# Mutating a minibinder against a putative transcriptional regulator

The target is a putative transcriptional regulator from Roseobacteraceae.

Target sequence: MSGDTTTDLRSDFIERMGLIAQGEGMPRSAGRMLALLIWDGEPIAFADLAATLQISRGNVSTSARLLEERGLVRRVSRPAERQDFFQIAPNAFLSMLNGTRVRIENAMGEIEKVLETLPAREQGPRTRLTEYAEFYRAIADGLQTAVDRLQSPGR

Starting binder sequence: SDDEDFFEDFLNFLQSVRSYMSEFFARFVKSLDDEEVKERLRRIPKDADSDLFDVSFFLRALASLLRSLRRSS

A model of the two together, with the target as the first chain:
């Protein structure tokens, strides 16, 4: 009677991710592609991405490039085959969170350099920059907590 | 779960801070005198906003996946 329940959940996940991407200003097709690659886990050929997601080859190309640039997806080469395959990057989530934390910490360092060069008379700018750095610190702390939770299986 | 609560709270925090930080920083940089300092600082909010967008998108994807798996039980 009813179809495969797992297939229904997969389709729902793909469509919800497309809407999330669209709401964040990213192409809907890129969100749908990411969701498919997360769910399936295995490398998927370019043509199969187009067929499964029912999108143009141009949209596959653009979406894959966007996701590769963000480190979320990688191209998988198979020497015996010339097809392009794509897969969710190993540890993509942890690598992205850690990479972002480092970049936020670097931004904090740049703010601290500016604070060191401000004349003592610039109390207003000093106070405001200090408050701004505290936001970055809170972000970096939250990113570290997210990493810790993803590395704590089952808890 | 505790993990779902943390991710939801962190997402809400990031969304609130992204808007505030961008607007606040732009006004602050405009008030500075040193053009070399201004230029160095102008890149920080733009780079941070791009990074925080990626994190927000990823955390929403994770939350959506966890929600889907709960429905399958």

All structures and binding effects here are computed, not measured, and may be mistaken.

## Round 1: S64→E

What does S64→E, in the binder's second helix, do to the starting design?

Prediction: Binding is predicted to stay about the same. Glutamate turns serine's hydrogen bond with target R16 into a salt bridge and touches M17 and I20 as well as F13, to no clear benefit. The starting design remains the parent, the base for further mutations.

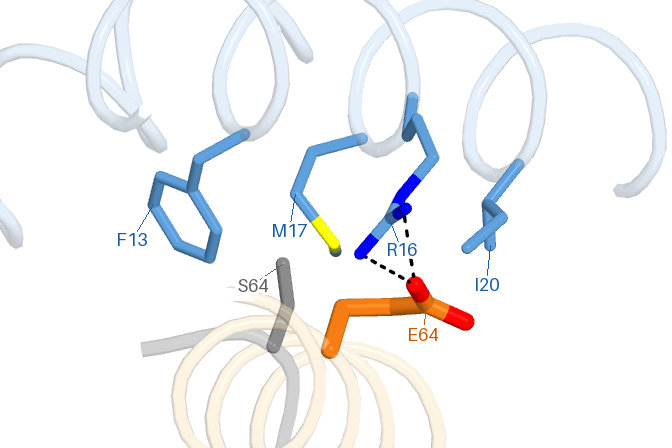
S64→E, with the old side chain gray, the new one orange, and target F13, R16, M17 and I20 blue. Here and below, any dashes link polar atoms that lie close in one sampled model; the text goes by what most predictions agree on, which may be fewer bonds.

## Round 2: F28→A and S64→E

What if S64→E comes with F28→A in the first helix?

Prediction: The pair is predicted to bind far better. Alanine keeps the ring's contacts with target R128 and L129 but loses P125, which binder L32 picks up. E64 again pairs with target R16. Since S64→E alone changes little, removing the ring seems decisive, perhaps by letting its neighbours settle against the target. Both mutations carry forward.

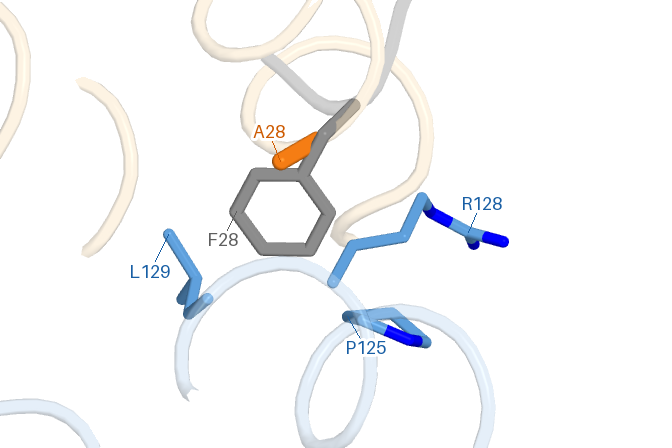
F28→A beside target P125, R128 and L129.

## Round 3: F6→Y

Does F6→Y, early in the first helix, matter?

Prediction: Expected binding is essentially unchanged. Tyrosine keeps the ring against target T145, A146 and R149 and adds a hydrogen bond to the G142 backbone, which may only repay the cost of taking its hydroxyl out of water. The parent keeps F6.

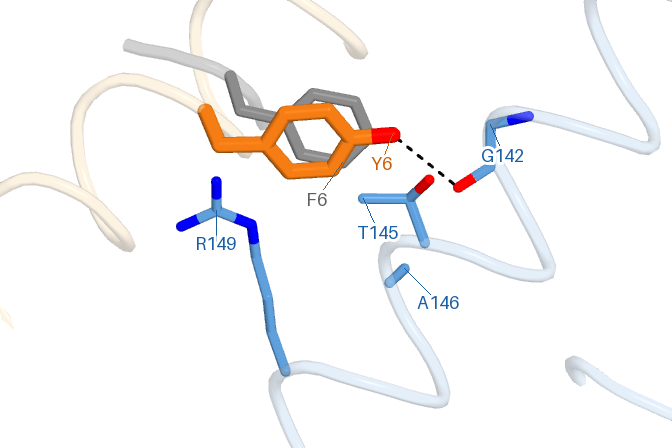
F6→Y with target G142, T145, A146 and R149.

## Round 4: F24→G

What follows when F24→G removes a first-helix side chain?

Prediction: This design is predicted to bind better and becomes the parent. Phenylalanine lies against target E131, Y132 and F135, whereas glycine only grazes R128. Meanwhile, binder I44 gains contact with target Y136. The ring may have obstructed a better overall fit.

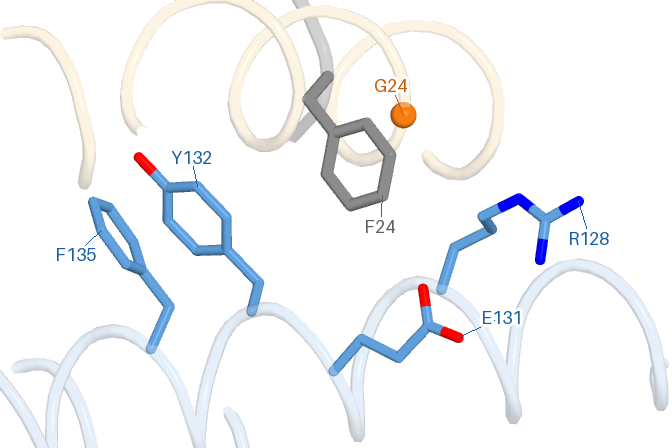
F24→G near target R128, E131, Y132 and F135.

## Round 5: F6→G and L52→A

How does the binder respond to F6→G and L52→A, one in each helix?

Prediction: It is predicted to bind far worse, so the parent stays. Binder F6 normally covers target G142, T145, A146 and R149, and binder L52 meets target I139. The variant cannot be placed reliably on the target. Lost hydrophobic surface is a plausible cause, at either position or both.

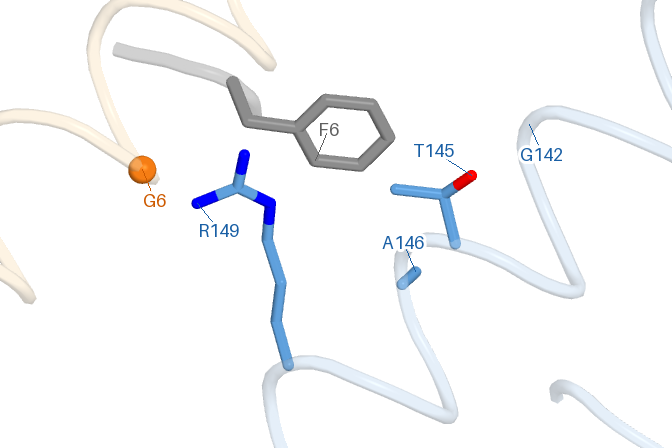
F6→G, overlaid on the parent's pose, with target G142, T145, A146 and R149.

## Round 6: R18→L and F53→W

What comes of R18→L in the first helix and F53→W in the second?

Prediction: Worse binding is predicted, and neither is kept. In the parent, R18 touches target F135 and F53 touches target E24. Neither replacement holds a lasting contact, so their hydrophobic surface apparently goes unused.

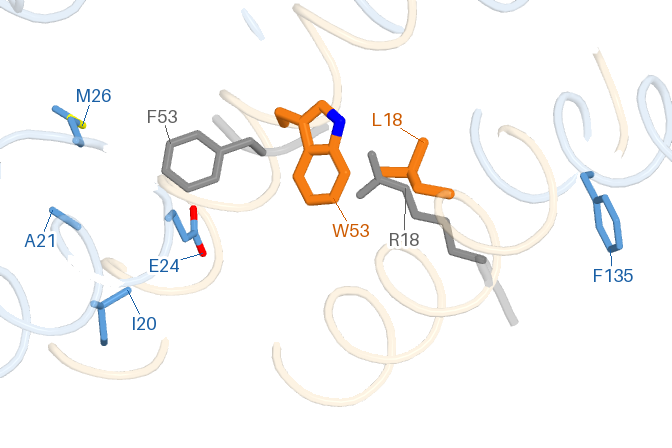
R18→L and F53→W with target E24, M26 and F135.

## Round 7: A61→D and L65→K

How do two second-helix charges, A61→D and L65→K, affect binding?

Prediction: The variant is expected to bind far worse and is dropped. Binder A61 and L65 rest on target M17 and W39, respectively. Aspartate instead meets target F13 and I38, while lysine hydrogen-bonds to the I38 backbone. This greasy patch probably offers the charges little compensation for shedding water.

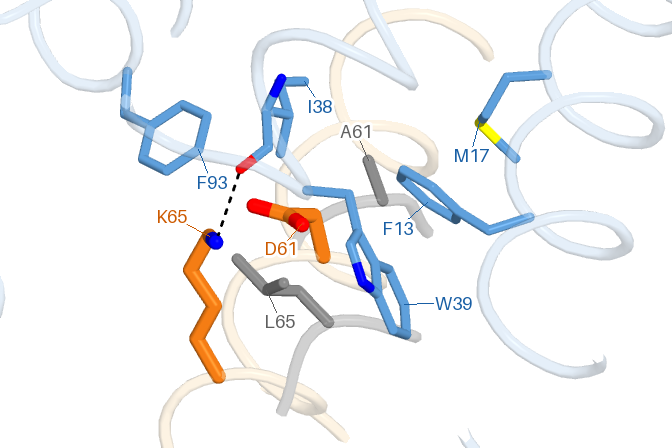
A61→D and L65→K among target F13, M17, I38 and W39.

## Round 8: R18→L and F58→E

What if R18→L is paired with F58→E in the second helix?

Prediction: This combination is predicted to bind worse, leaving the parent in place. Binder position 18 again loses target F135. Glutamate retains target F93 and M96 and bonds to the F93 backbone, but gives up the ring's contacts with L34 and L72. A charge probably suits this nonpolar pocket poorly, though R18→L may contribute.

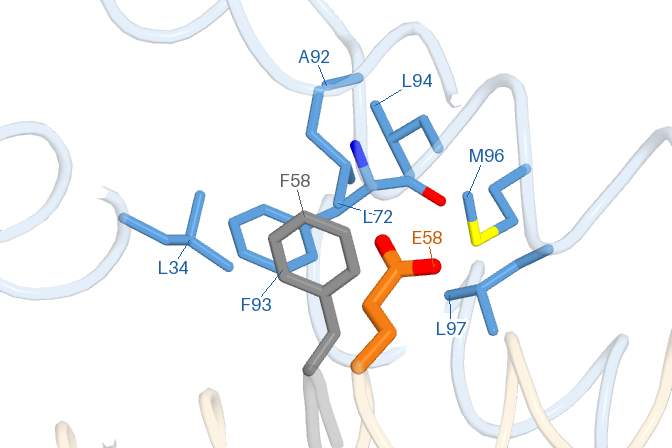
F58→E among target L34, L72, F93 and M96.

## Round 9: V17→A and F53→Y

Where do first-helix V17→A and second-helix F53→Y lead?

Prediction: Modelled binding is worse, and both are discarded. Alanine still touches target F135, though with less side chain to offer than valine. Tyrosine keeps target E24, adds M26 and hydrogen-bonds to both backbones. These contacts alone do not explain the decline.

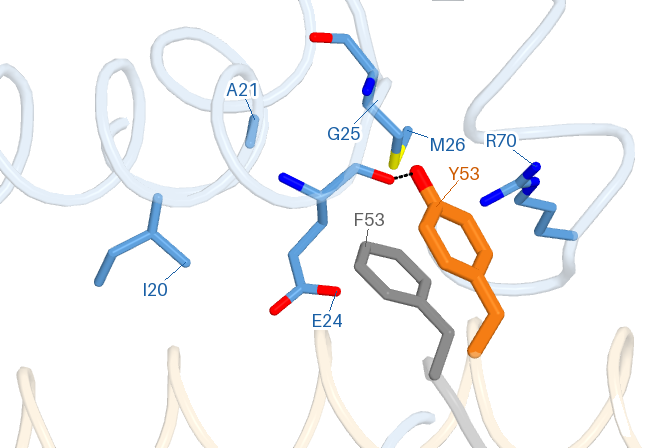
F53→Y near target E24, G25 and M26.

## Round 10: D2→N and D51→M

What is the effect of removing two negative charges with D2→N and D51→M?

Prediction: The design is predicted to bind far worse, so both aspartates stay. Near the binder's N-terminus, either residue merely brushes target R149. In the second helix, methionine preserves contact with target T100 and R103 but loses the salt bridge to R103. That is the likelier cause, though it is not tested alone.

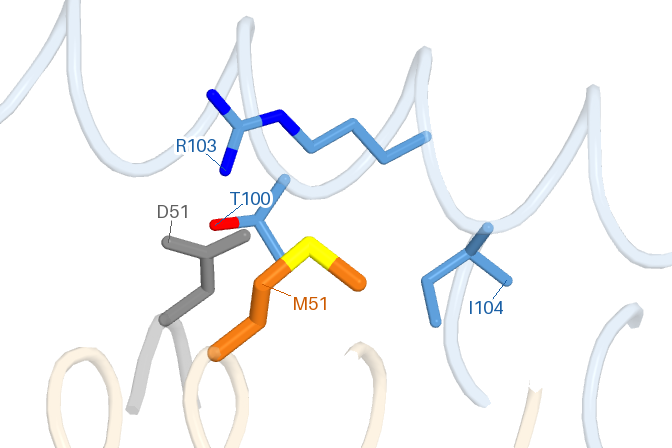
D51→M beside target T100, R103 and I104.

## Round 11: G24→A

What does one added methyl group, G24→A, do in the first helix?

Prediction: With alanine the design is predicted to bind worse, and glycine stays. The faint contact with target R128 disappears and nothing steady replaces it. Although alanine usually favors helices, both it and phenylalanine trail glycine here, suggesting a need for room or backbone flexibility.

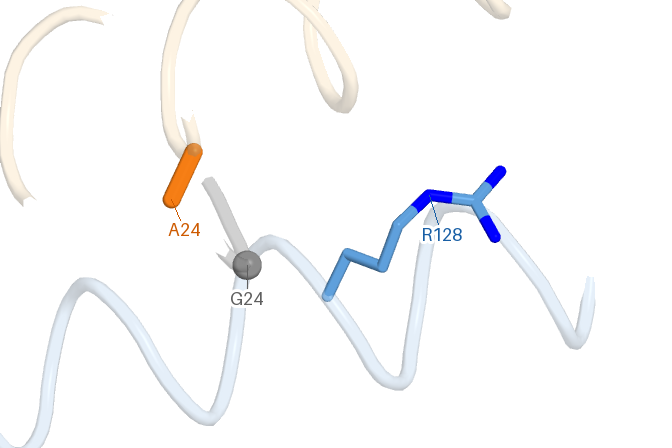
G24→A near target R128.

## Round 12: F25→Y and I44→M

How do F25→Y in the first helix and I44→M in the second fare?

Prediction: Binding is computed to be far worse, and the parent stands. Tyrosine meets the same target residues as phenylalanine: I111, L129 and Y132. Methionine keeps target A107 and I111 but trades Y136 for E110. Such modest shifts do not readily explain so large a loss.

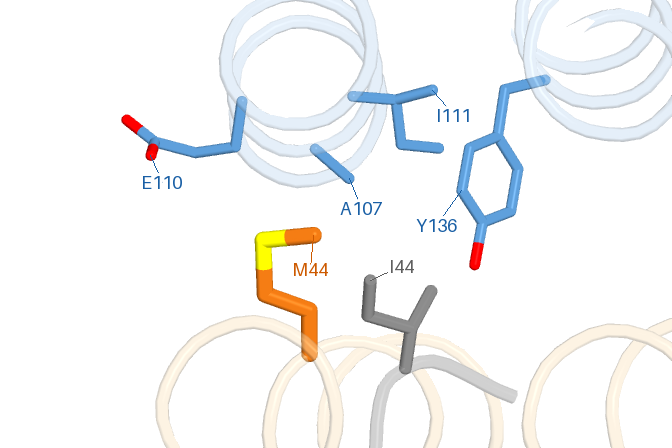
I44→M with target A107, E110, I111 and Y136.

## Round 13: M21→W and S68→W

What happens with a tryptophan in each helix, M21→W and S68→W?

Prediction: Far worse binding is expected, so neither carries forward. Binder position 21 keeps target Y132 but exchanges E131 and F135 for Y136. Position 68 leaves target W39 for L9, D12 and F13. Binder F25 and A28 both lose target L129, suggesting that the added bulk displaces the first helix.

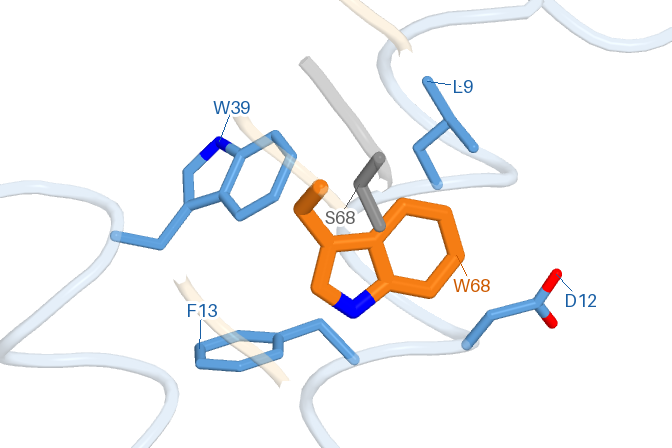
S68→W with target L9, D12, F13 and W39.

## Round 14: I44→V and L65→F

Within the second helix, what do I44→V and L65→F do together?

Prediction: The result is predicted to bind worse and is set aside. Valine retains target A107 and Y136 but loses I111. Phenylalanine adds target F13 and I38 to leucine's W39 contact. Binder V55 and F58 also lose target L143 and M96, respectively, so the losses may outweigh the gains.

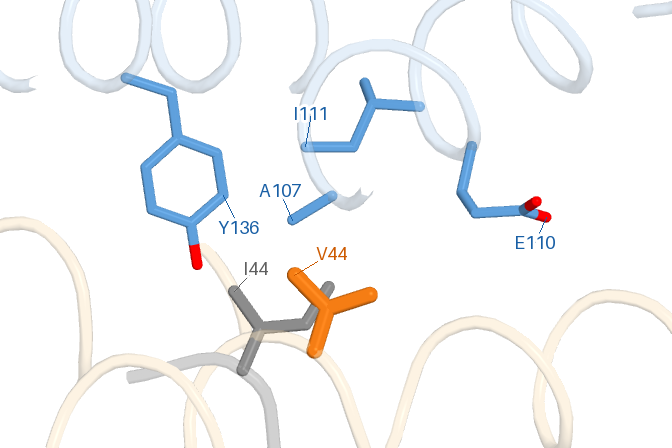
I44→V beside target A107, E110, I111 and Y136.

## Round 15: F25→H and P45→H

What about a histidine in each helix, F25→H and P45→H?

Prediction: The pair is predicted to bind better and joins the parent. H25 gives up target I111 and L129 but stays against Y132 and hydrogen-bonds to it. Binder position 45 only skims target Y132 and Y136, before and after. The new bond may help, as may relieving the second helix of a proline.

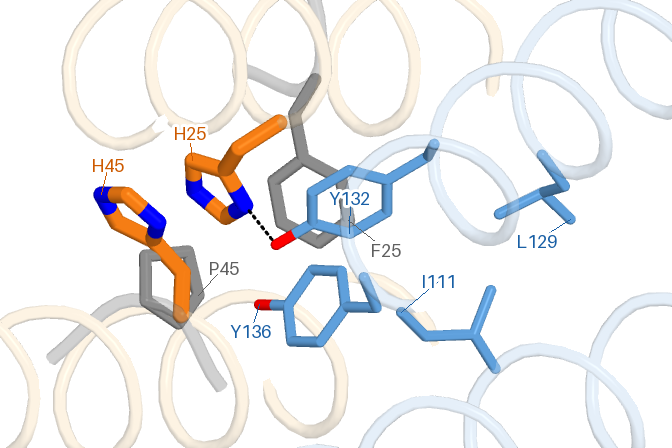
F25→H and P45→H with target I111, L129, Y132 and Y136.

## Round 16: A48→L and A61→D

How does replacing two second-helix alanines, A48→L and A61→D, turn out?

Prediction: The mutant is predicted to bind far worse, and both alanines remain. Leucine reaches beyond target Y136 to R103, I104 and A107, possibly crowding the site, as binder I44 loses target I111. Aspartate keeps target M17 and adds I38, again putting charge against nonpolar side chains.

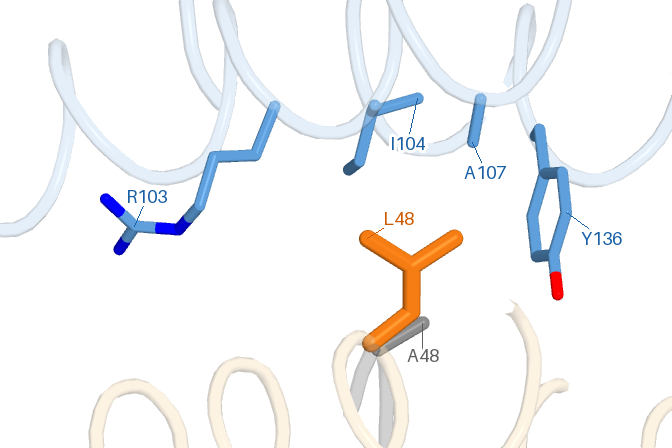
A48→L among target R103, I104, A107 and Y136.

## Round 17: R27→K and A28→I

What do the adjacent first-helix mutations R27→K and A28→I bring?

Prediction: They give far worse predicted binding and are dropped. The parent's R27 lightly touches target R128, E131 and F135, and its A28 skims target R128, L129 and Y132. No dependable arrangement emerges for the variant. Bulk at position 28 may be responsible, consistent with round 2.

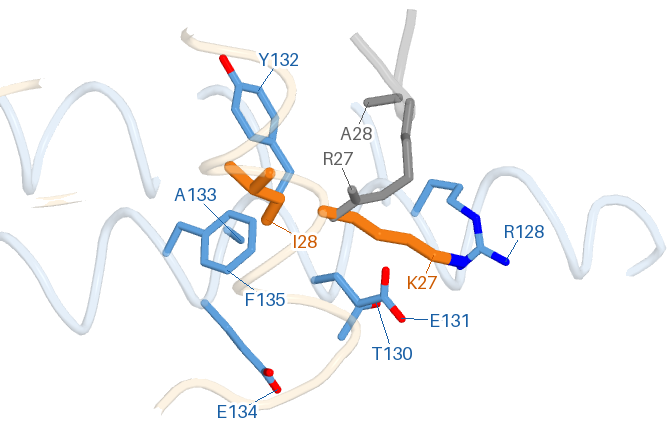
R27→K and A28→I, overlaid on the parent's pose, near target R128, E131, Y132 and F135.

## Round 18: F58→A and L65→F

What if L65→F accompanies F58→A in the second helix?

Prediction: This version is predicted to bind better, and both are kept. Alanine retains target L72, F93 and M96 while releasing L34, I38 and A92. F65 meets target F13, I38 and W39, as leucine does in this parent. A smaller residue at 58 may let the larger one at 65 settle, but neither mutation is isolated.

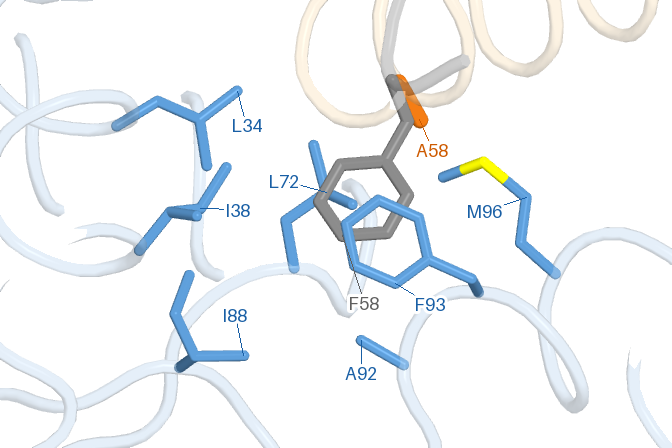
F58→A among target L34, I38, L72, F93 and M96.

## The final design

The round 18 design is the best overall and is predicted to bind far better than the start, with a confidently modelled interface. It carries F24→G, F25→H, F28→A, P45→H, F58→A, S64→E and L65→F.

Final binder sequence: SDDEDFFEDFLNFLQSVRSYMSEGHARAVKSLDDEEVKERLRRIHKDADSDLFDVSFALRALAEFLRSLRRSS

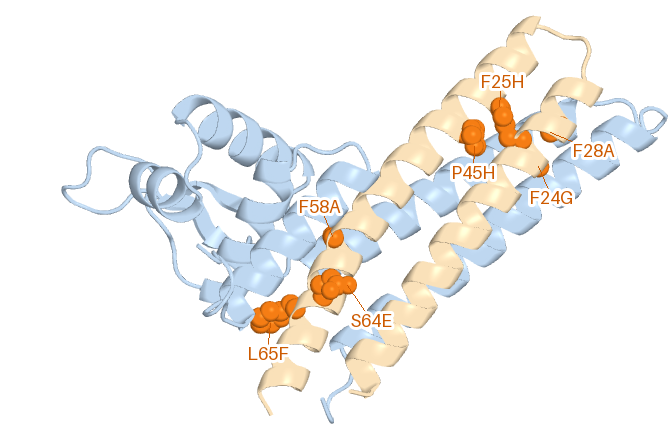
The final complex, with the target pale blue, the binder pale orange, and side chains that differ from the start as orange spheres.

## What this target wants from a binder

The predictions favor two helices with a largely hydrophobic face. On the first, aromatic F6, F7, F10 and F13 cover the target from G142 to L150. On the second, nonpolar I44, A48 and L52 meet the target around I111, Y136 and I139, while F53 and F57 lie by target M26. Small A61 sits against target M17, and F65, favored together with A58, against target F13, I38 and W39.

Polar side chains appear to suit places with a matching partner. Binder D3, R40, D51, D54 and E64 form salt bridges with target R149, E110, R103, R70 and R16, respectively. Binder H25, favored together with H45, hydrogen-bonds to target Y132.

Near target R128, the predictions favor very small residues: glycine at binder position 24 and alanine at 28. They disfavor designs with charges at 58, 61 or 65, added bulk at 21, 48 or 68, truncation of F6 and L52, or loss of the D51 salt bridge, though all of these warnings come from paired mutations. Extra contacts alone are a poor guide to better predicted binding.